Fitting a minibinder to a Companilactobacillus transcriptional regulator

How does a small helical protein hold on to a surface where greasy side chains lie among acids and amides? Burying hydrocarbon pays, but burying a polar group is costly unless it finds a partner. That is the problem posed by our target, a transcriptional regulator from Companilactobacillus sp., or possibly one domain of it.

Target sequence: MIELSKRKLAYLEELYSDYTNINNLIATRVLELDHPWKQTDENIGGGRSSHISRPQEEIVIKRENDIRLQWLLKLQVAGDKAVEQFTDEQQRMYELKYLSNDYYDWEIVGDIMGCSHTSIYRKRYKFLELLGKQIGYC

Starting binder, 87 residues: NPSLLARLLRSRIEFLLQLAQEILHKLEKKVEDDDDDDDNNEKRKKAIKALRELIEFIKSGGVSDNPEELQKIYKLFIKVISIVISN

Backbone model:
Amino acid sequence: MIELSKRKLAYLEELYSDYTNINNLIATRVLELDHPWKQTDENIGGGRSSHISRPQEEIVIKRENDIRLQWLLKLQVAGDKAVEQFTDEQQRMYELKYLSNDYYDWEIVGDIMGCSHTSIYRKRYKFLELLGKQIGYC
Amino acid sequence: NPSLLARLLRSRIEFLLQLAQEILHKLEKKVEDDDDDDDNNEKRKKAIKALRELIEFIKSGGVSDNPEELQKIYKLFIKVISIVISN
């Protein structure tokens, strides 16, 4: 049995946040790959060291198997599988914490749901564990 | 919870359609504006055809609420983008 460390729990909260914003994250990365980089050659300097007034502005074209984009796609699948497994209670936690735009901390989510603060943190662990299982943390 | 997942998937399909249409318009503009580069325009026209087929597939309801099918569509979309970038 693998228990989640405090650091992994905090990261899983960030991953749920990224998953909630996944459309924008994917679109941003796709657009970065779509633009030949950089007509903005002022601060580049390729290796940053080669900016001696030659304009060698070289457009860096990323390859089709971009690591960041591949991770975002994997996170999307993992989040979908976690969401599919939510109980009604976990769906409510997700809606309050991530979809409401109110930026509630977990204690406020617990107050709204009628849970003690101790109880909501135990439920938080189980909620984060669902995503952790999909990405191999536990 | 399948109901929540379905709402998220529908939102993603709509977002993907909008993004594909924006990229299609950019490609079509490049083909019109860059009449001196036949080799790049052949690649762009190939990407345009692929992107139009993707858009028609989405609009015809071919993409369901199935997450695996949606991921395949994103991967195809990325391949099309890679062709554009290489030009």

Every structure here is computed, and every change in binding is a prediction rather than a measurement. The binder initially meets the target through its N-terminus and its first and third helices. A script chooses the mutations, always in the binder, and each mutant is compared with the reference, the best design so far.

Problem. Should we expect L to Q at position 5 and S to E at 82 to boost binding? L5 rests against target D80 and E84, while S82 has no steady partner.

Solution. No, expect a decline. E82 reaches target R63, but Q5 keeps only E84, and binder N1 loses its backbone hydrogen bonds to the target. Leucine may help seat the N-terminus.

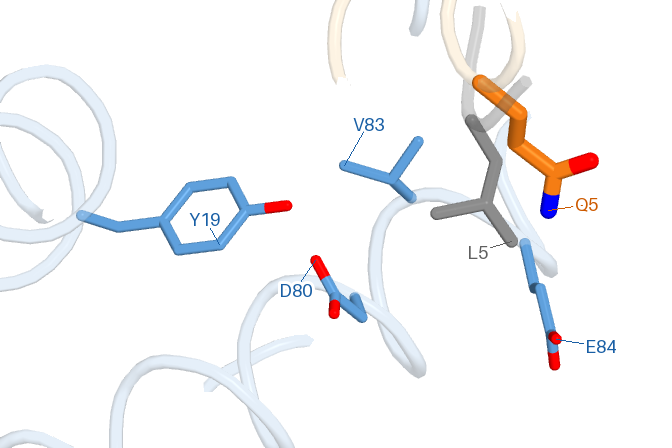
L to Q at position 5 near target D80, V83 and E84, with the old side chain gray, the new one orange and the target's residues blue. The close-ups each come from a single predicted structure, whose polar contacts are dashed; the text follows the consensus of the predictions, so the two can differ.

Problem. How do L to M at position 8 and K to H at 26 look for binding? L8 lies against target Y19 and V83, and K26 grazes L31 and D34.

Solution. Poor: predicted binding deteriorates. M8 trades target V83 for Y94, H26 holds nothing, and binder L19, Y74 and I78 each lose packing. Flexible methionine may fit less snugly than branched leucine.

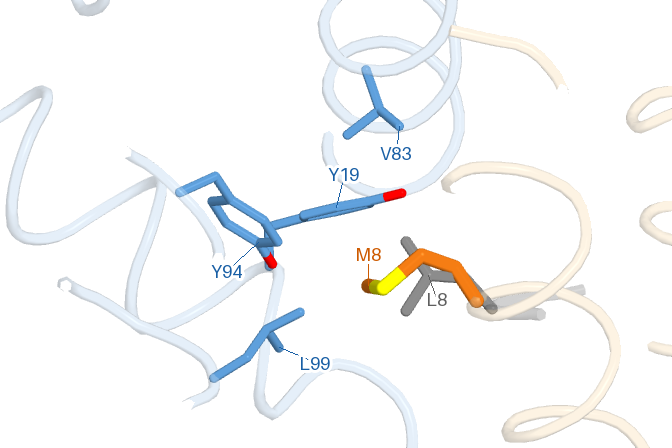
L to M at position 8, with target Y19, V83 and Y94.

Problem. Could N to S at position 1, L to Y at 5, F to Y at 77 and S to L at 86 cost the binder some grip? N1 hydrogen-bonds to target V83, E84, F86, D88 and Q91. L5 meets D80 and E84, F77 meets V30, and S86 is free.

Solution. Yes, the predicted grip loosens sharply, and no dependable bound arrangement emerges. Tyrosine may be too bulky at 5 or too polar at 77, but we cannot separate the mutations.

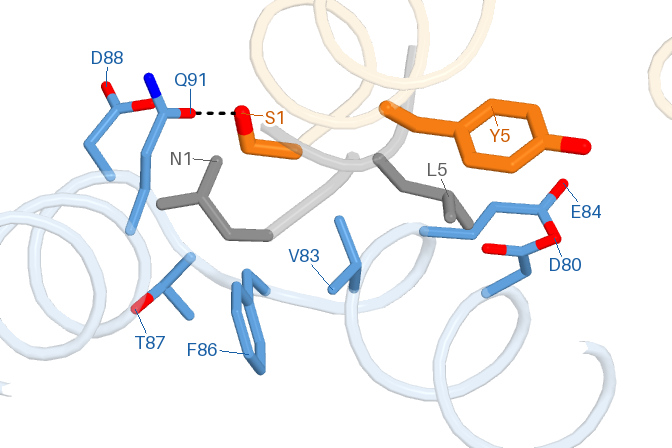
N to S at position 1 and L to Y at 5, with target D80, V83, E84 and Q91.

Problem. Take L to Y at position 5, R to N at 12, F to W at 15 and F to I at 77: good idea or bad? Besides the contacts of L5 and F77, this puts in play R12, which touches target Y19 and Q76 and forms a salt bridge with D80, and F15, which covers N23 and A27.

Solution. Very bad, by prediction, with the binder's placement left uncertain. One possible cause is that asparagine has neither the reach nor the charge to pair with D80.

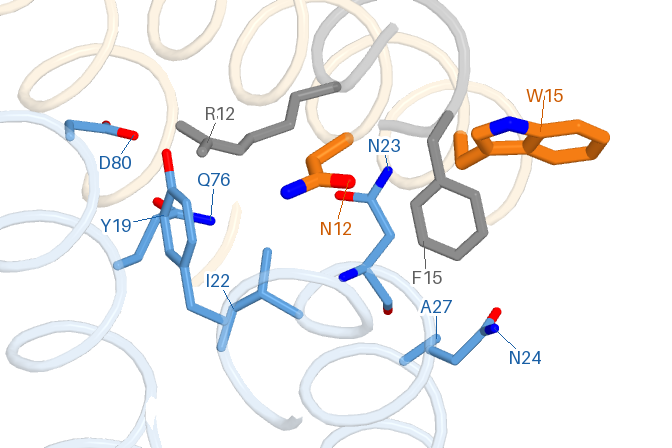
R to N at position 12 and F to W at 15, overlaid on the reference pose, with target Y19, N23, A27 and D80.

Problem. Should we expect a boost from N to L at position 1, R to I at 12 and I to V at 85? N1 bonds to the target around F86, R12 pairs with D80, and I85 leans on L33 and D34.

Solution. No, expect a steep decline, again without a reliable complex. Hydrocarbon cannot replace the polar side-chain bonds of N1 or R12, which may explain it.

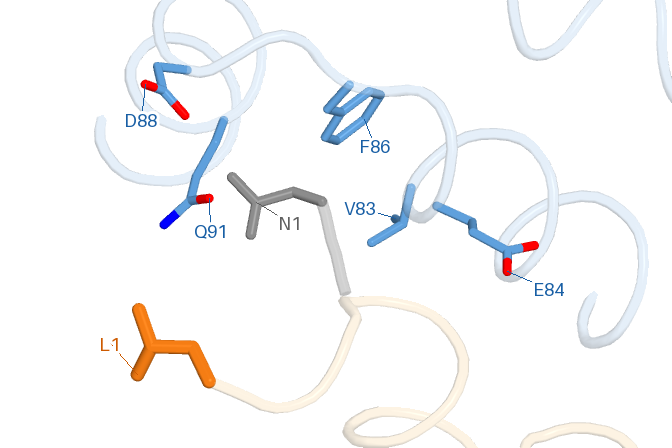
N to L at position 1, overlaid on the reference pose, with target F86, D88 and Q91.

Problem. How do F to Y at position 15 and L to K at 19 look? Both original residues touch target A27, and F15 also covers N23.

Solution. Very poor: modelled binding falls a long way and the binder shifts. Y15 keeps only N23, and K19 has no lasting contact. A27 offers just a methyl group, so it probably favors nonpolar neighbors.

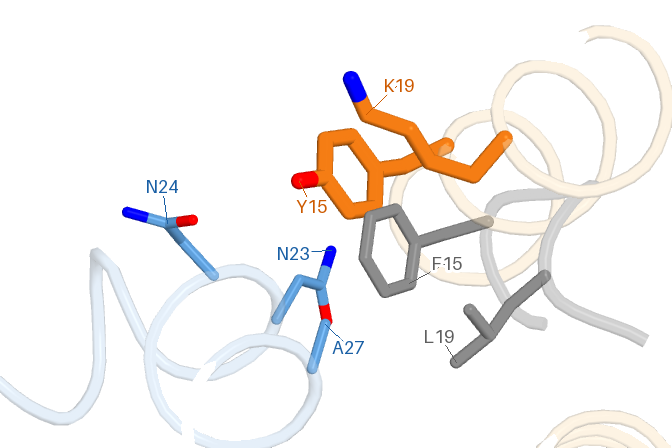
F to Y at position 15 and L to K at 19, with target N23, N24 and A27.

Problem. Could F to M at position 15, K to Y at 26 and K to E at 79 loosen the grip? F15 sits on target N23 and A27, K26 skims L31 and D34, and K79 skims E64.

Solution. Yes, severely in the prediction, which yields no trustworthy pose. Losing a flat ring may matter, as may removing positive charges near target acids.

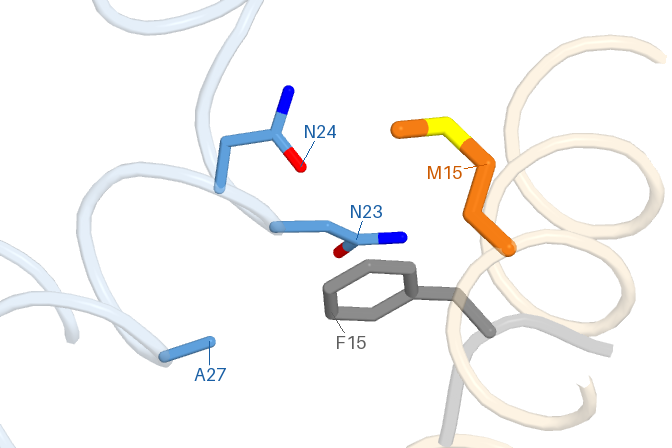
F to M at position 15, with target N23, N24 and A27.

Problem. Are L to E at position 8, I to M at 81 and I to V at 85 a good idea? L8 touches target Y19 and V83, I81 touches V30 and D34, and I85 touches L33 and D34.

Solution. A very bad one for predicted affinity, and the binder finds no convincing placement. Pushing a carboxylate into the greasy site at 8 is a plausible cause, though not an isolated one.

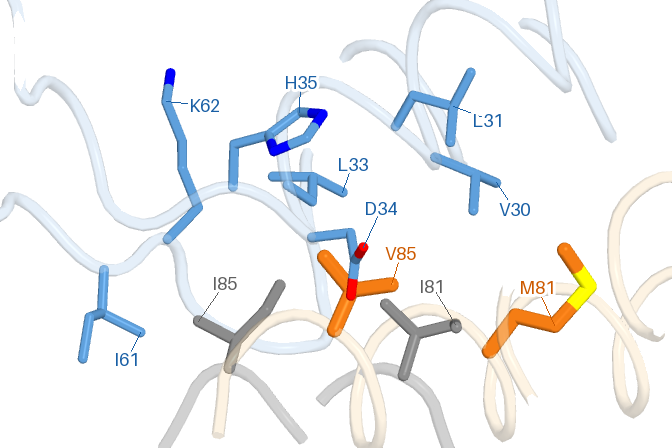
I to V at position 85 and I to M at 81, overlaid on the reference pose, with target V30, L33 and D34.

Problem. Should we expect P to K at position 2, K to R at 30 and N to Q at 40 to boost binding? None of the original residues touches the target steadily.

Solution. Yes, a boost is predicted, and this mutant becomes the reference. K2 brushes target E84, R30 and Q40 stay free, and binder R12 loses its hydrogen bond to Y19. These contacts do not explain the gain.

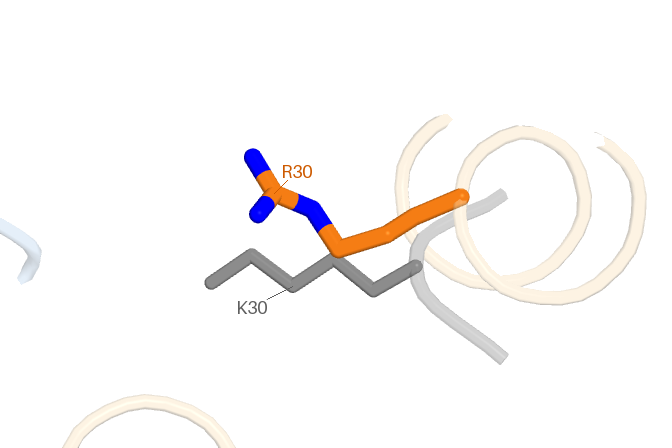
K to R at position 30, with no target residue close enough to draw.

Problem. How do L to V at position 5 and Y to M at 74 look? L5 now spans target D80, V83 and E84, and Y74 lies on I26 and L73.

Solution. Very poor: computed binding deteriorates greatly. V5 misses D80, M74 merely grazes Q76, and binder N1 lets go of F86. Both smaller side chains probably leave gaps.

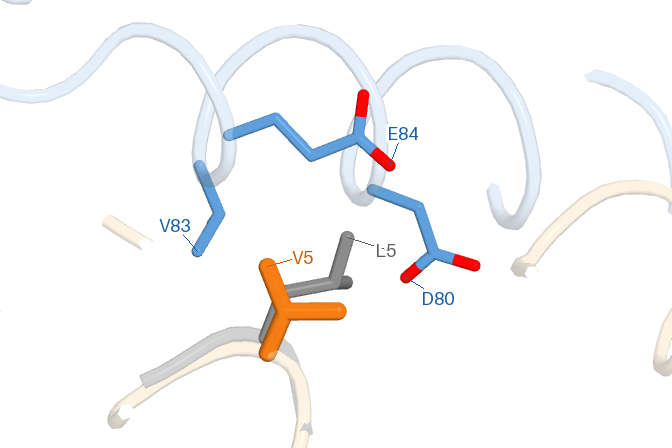
L to V at position 5, with target D80, V83 and E84.

Problem. Could S to I at position 82 and N to Q at 87 cost some grip? S82 only just reaches target R63 and E64, and N87 has no partner.

Solution. No, the predicted grip tightens, and both mutations enter the reference. I82 nestles against R63 and E64, while Q87 stays free. Binder S86 gains a hydrogen bond to R63 as I85 loses its packing there. Isoleucine may be exploiting the hydrocarbon stems of these charged residues.

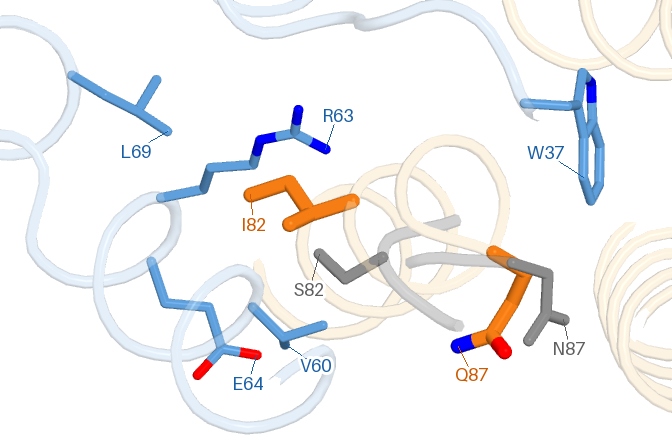
S to I at position 82 and N to Q at 87, with target V60, R63 and E64.

Problem. Take N to F at position 1, K to N at 79, I to Y at 83 and I to N at 85: good idea or bad? N1 bonds to target V83, E84 and Q91, K79 rests on E64, I83 grazes V60, and I85 meets D34.

Solution. Bad: predicted binding drops. F1 scarcely reaches Q91, N79 and Y83 hold nothing, and binder I82 and S86 lose R63. N85 gains hydrogen bonds to target V30 and R63, apparently too little compensation.

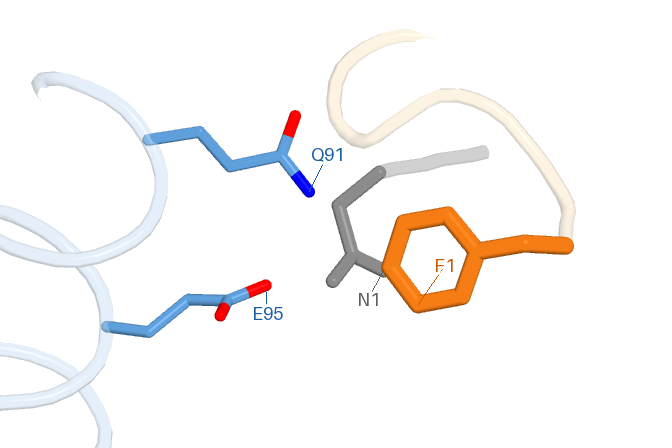
N to F at position 1, the reference binder overlaid on the new pose, with target Q91 and E95.

Problem. Should we expect a boost from R to I at position 30, Q to K at 71 and Q to E at 87? Only Q71 touches the target, lightly, at Q76, V77 and D80.

Solution. No, expect a decline. I30 and E87 are free, and K71 forms a salt bridge with target E84. However, binder E68 also approaches that acid, and Y74 leaves I26 and L73. Repulsion and lost packing may outweigh the bridge.

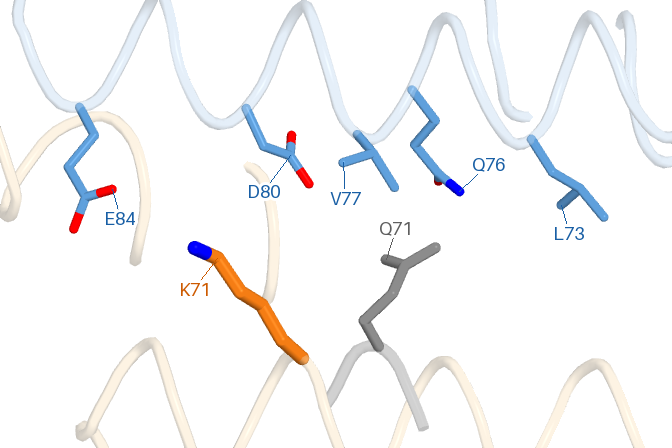
Q to K at position 71, with target Q76, D80 and E84.

Problem. How do E to T at position 22 and D to N at 65 look? Neither original residue has a steady target contact.

Solution. Promising: predicted binding improves, and we adopt this reference. Neither new residue makes contact, though binder S86 now meets target I59 and V60. Shedding negative charge may help against an acid-rich surface, but the contacts give no direct explanation.

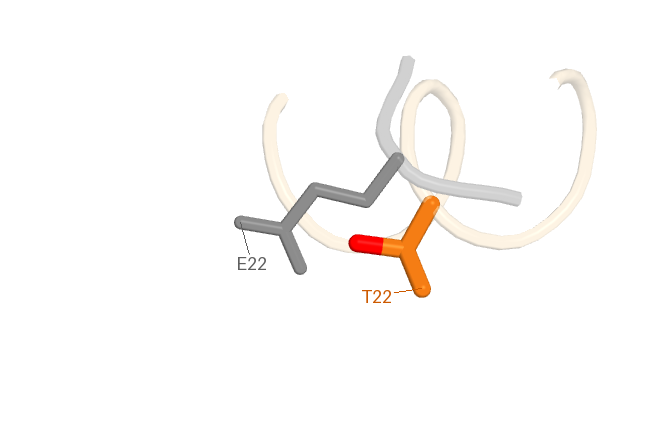
E to T at position 22, with no target residue close enough to draw.

Problem. Could L to K at position 5 and D to E at 35 weaken the hold? L5 covers target D80, V83 and E84, and D35 is free.

Solution. Yes, the modelled hold loosens. E35 remains free and K5 pairs with E84, but K5 gives up D80 and V83, and binder N1 loses backbone bonds to V83 and E84. As with glutamine, a polar tip seems no substitute for leucine's packing.

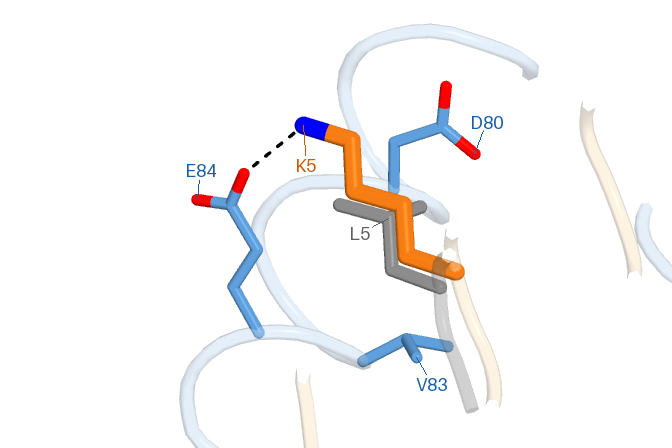
L to K at position 5, with target D80, V83 and E84.

Problem. Are R to V at position 30 and D to E at 33 a good idea? In the current reference R30 forms a salt bridge with target D34, while binder D33 has no partner.

Solution. A bad one: expected affinity drops. Neither new residue engages the target, so the lost bridge is the likeliest reason.

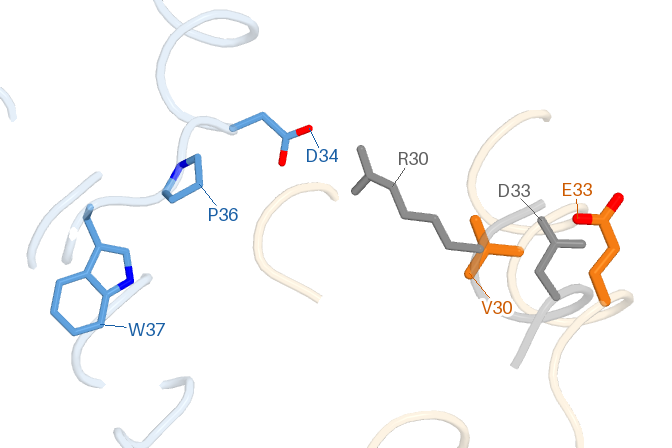
R to V at position 30 and D to E at 33, with target D34, P36 and W37.

Problem. Should we expect a boost from R to K at position 7, F to W at 15, L to M at 19 and R to K at 30? R7 pairs with target E95 and R30 with D34. F15 covers N23, N24 and A27, and L19 touches A27 and L31.

Solution. No, expect a large decline. Both bridges vanish, W15 keeps only N23, and M19 keeps only A27. Charge is conserved, so reach and shape probably matter, though no single mutation can be blamed.

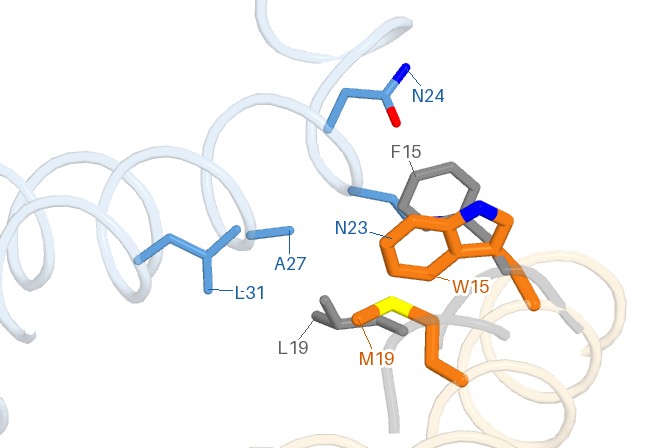
F to W at position 15 and L to M at 19, with target N23, A27 and L31.

Problem. How do N to S at position 1, T to I at 22, K to M at 75 and S to T at 86 look? N1 bonds to target V83, E84, F86 and Q91. T22 is free, K75 grazes V77, and S86 touches I59, V60 and R63.

Solution. Promising: computed binding improves, and the reference takes all of them. S1 preserves those hydrogen bonds, T86 rests on R63, and I22 and M75 are free. The source of the gain is unclear, but serine is tolerated at position 1, suggesting that its companions caused the earlier collapse.

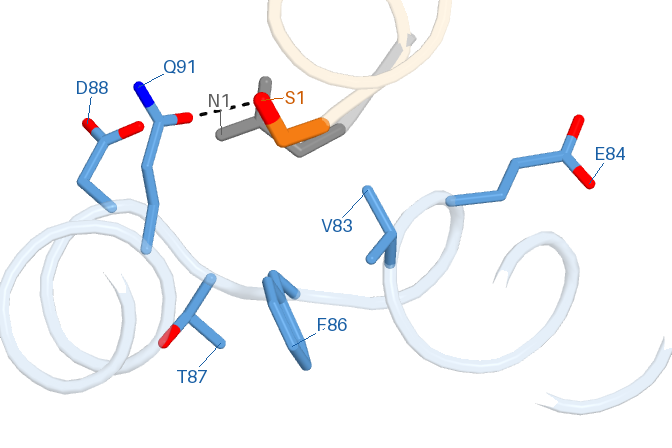
N to S at position 1, with target V83, E84, F86 and Q91.

Problem. Could S to E at position 11 and K to R at 43 cost some grip? S11 brushes target N23, and K43 has no partner.

Solution. No, the predicted grip stays about as before, so the reference stands. E11 still only brushes N23 and R43 is free, leaving the interface much the same.

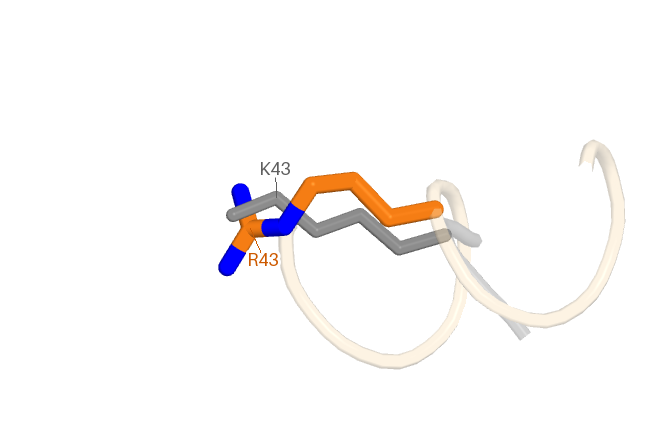
K to R at position 43, with no target residue close enough to draw.

The best design is this reference, predicted to bind far better than the start and with a confidently modelled interface. It carries S1, K2, I22, R30, Q40, N65, M75, I82, T86 and Q87.

Final binder: SKSLLARLLRSRIEFLLQLAQIILHKLEKRVEDDDDDDDQNEKRKKAIKALRELIEFIKSGGVSNNPEELQKIYMLFIKVIIIVITQ

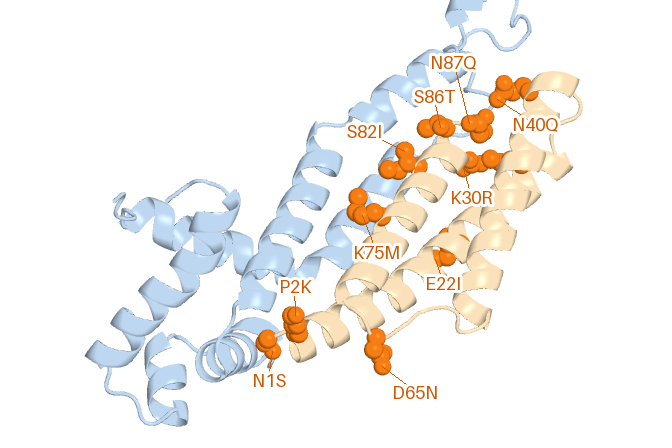
The final complex, with the target pale blue, the binder pale orange and side chains that differ from the start as orange spheres.

What, then, does this target want? Since mutations came in groups, the lessons are inferences. The predictions favor a small polar residue at binder position 1, with backbone bonds to target V83, E84 and F86 and a hydrogen bond to Q91. They favor leucines at 4, 5 and 8 around target V83 and E84, and phenylalanine at 15 with leucine at 19 over target A27. Arginines at 7, 12 and 30 pair with target E95, D80 and D34. In the final model, binder K26 also pairs with that D34, binder L27, R30, V31 and R44 gather around target W37, and binder D34 pairs with K38.

On the third helix, the predictions favor tyrosine at 74, finally against target Q76, and isoleucines at 82 and 85, against L69 and L33 respectively, with threonine at 86 beside R63. They disfavor large greasy residues at 1, replacing the leucines at 5, 8 or 19 or the phenylalanine at 15, exchanging the bridging arginines even for lysine, and buying a new salt bridge at the price of existing packing.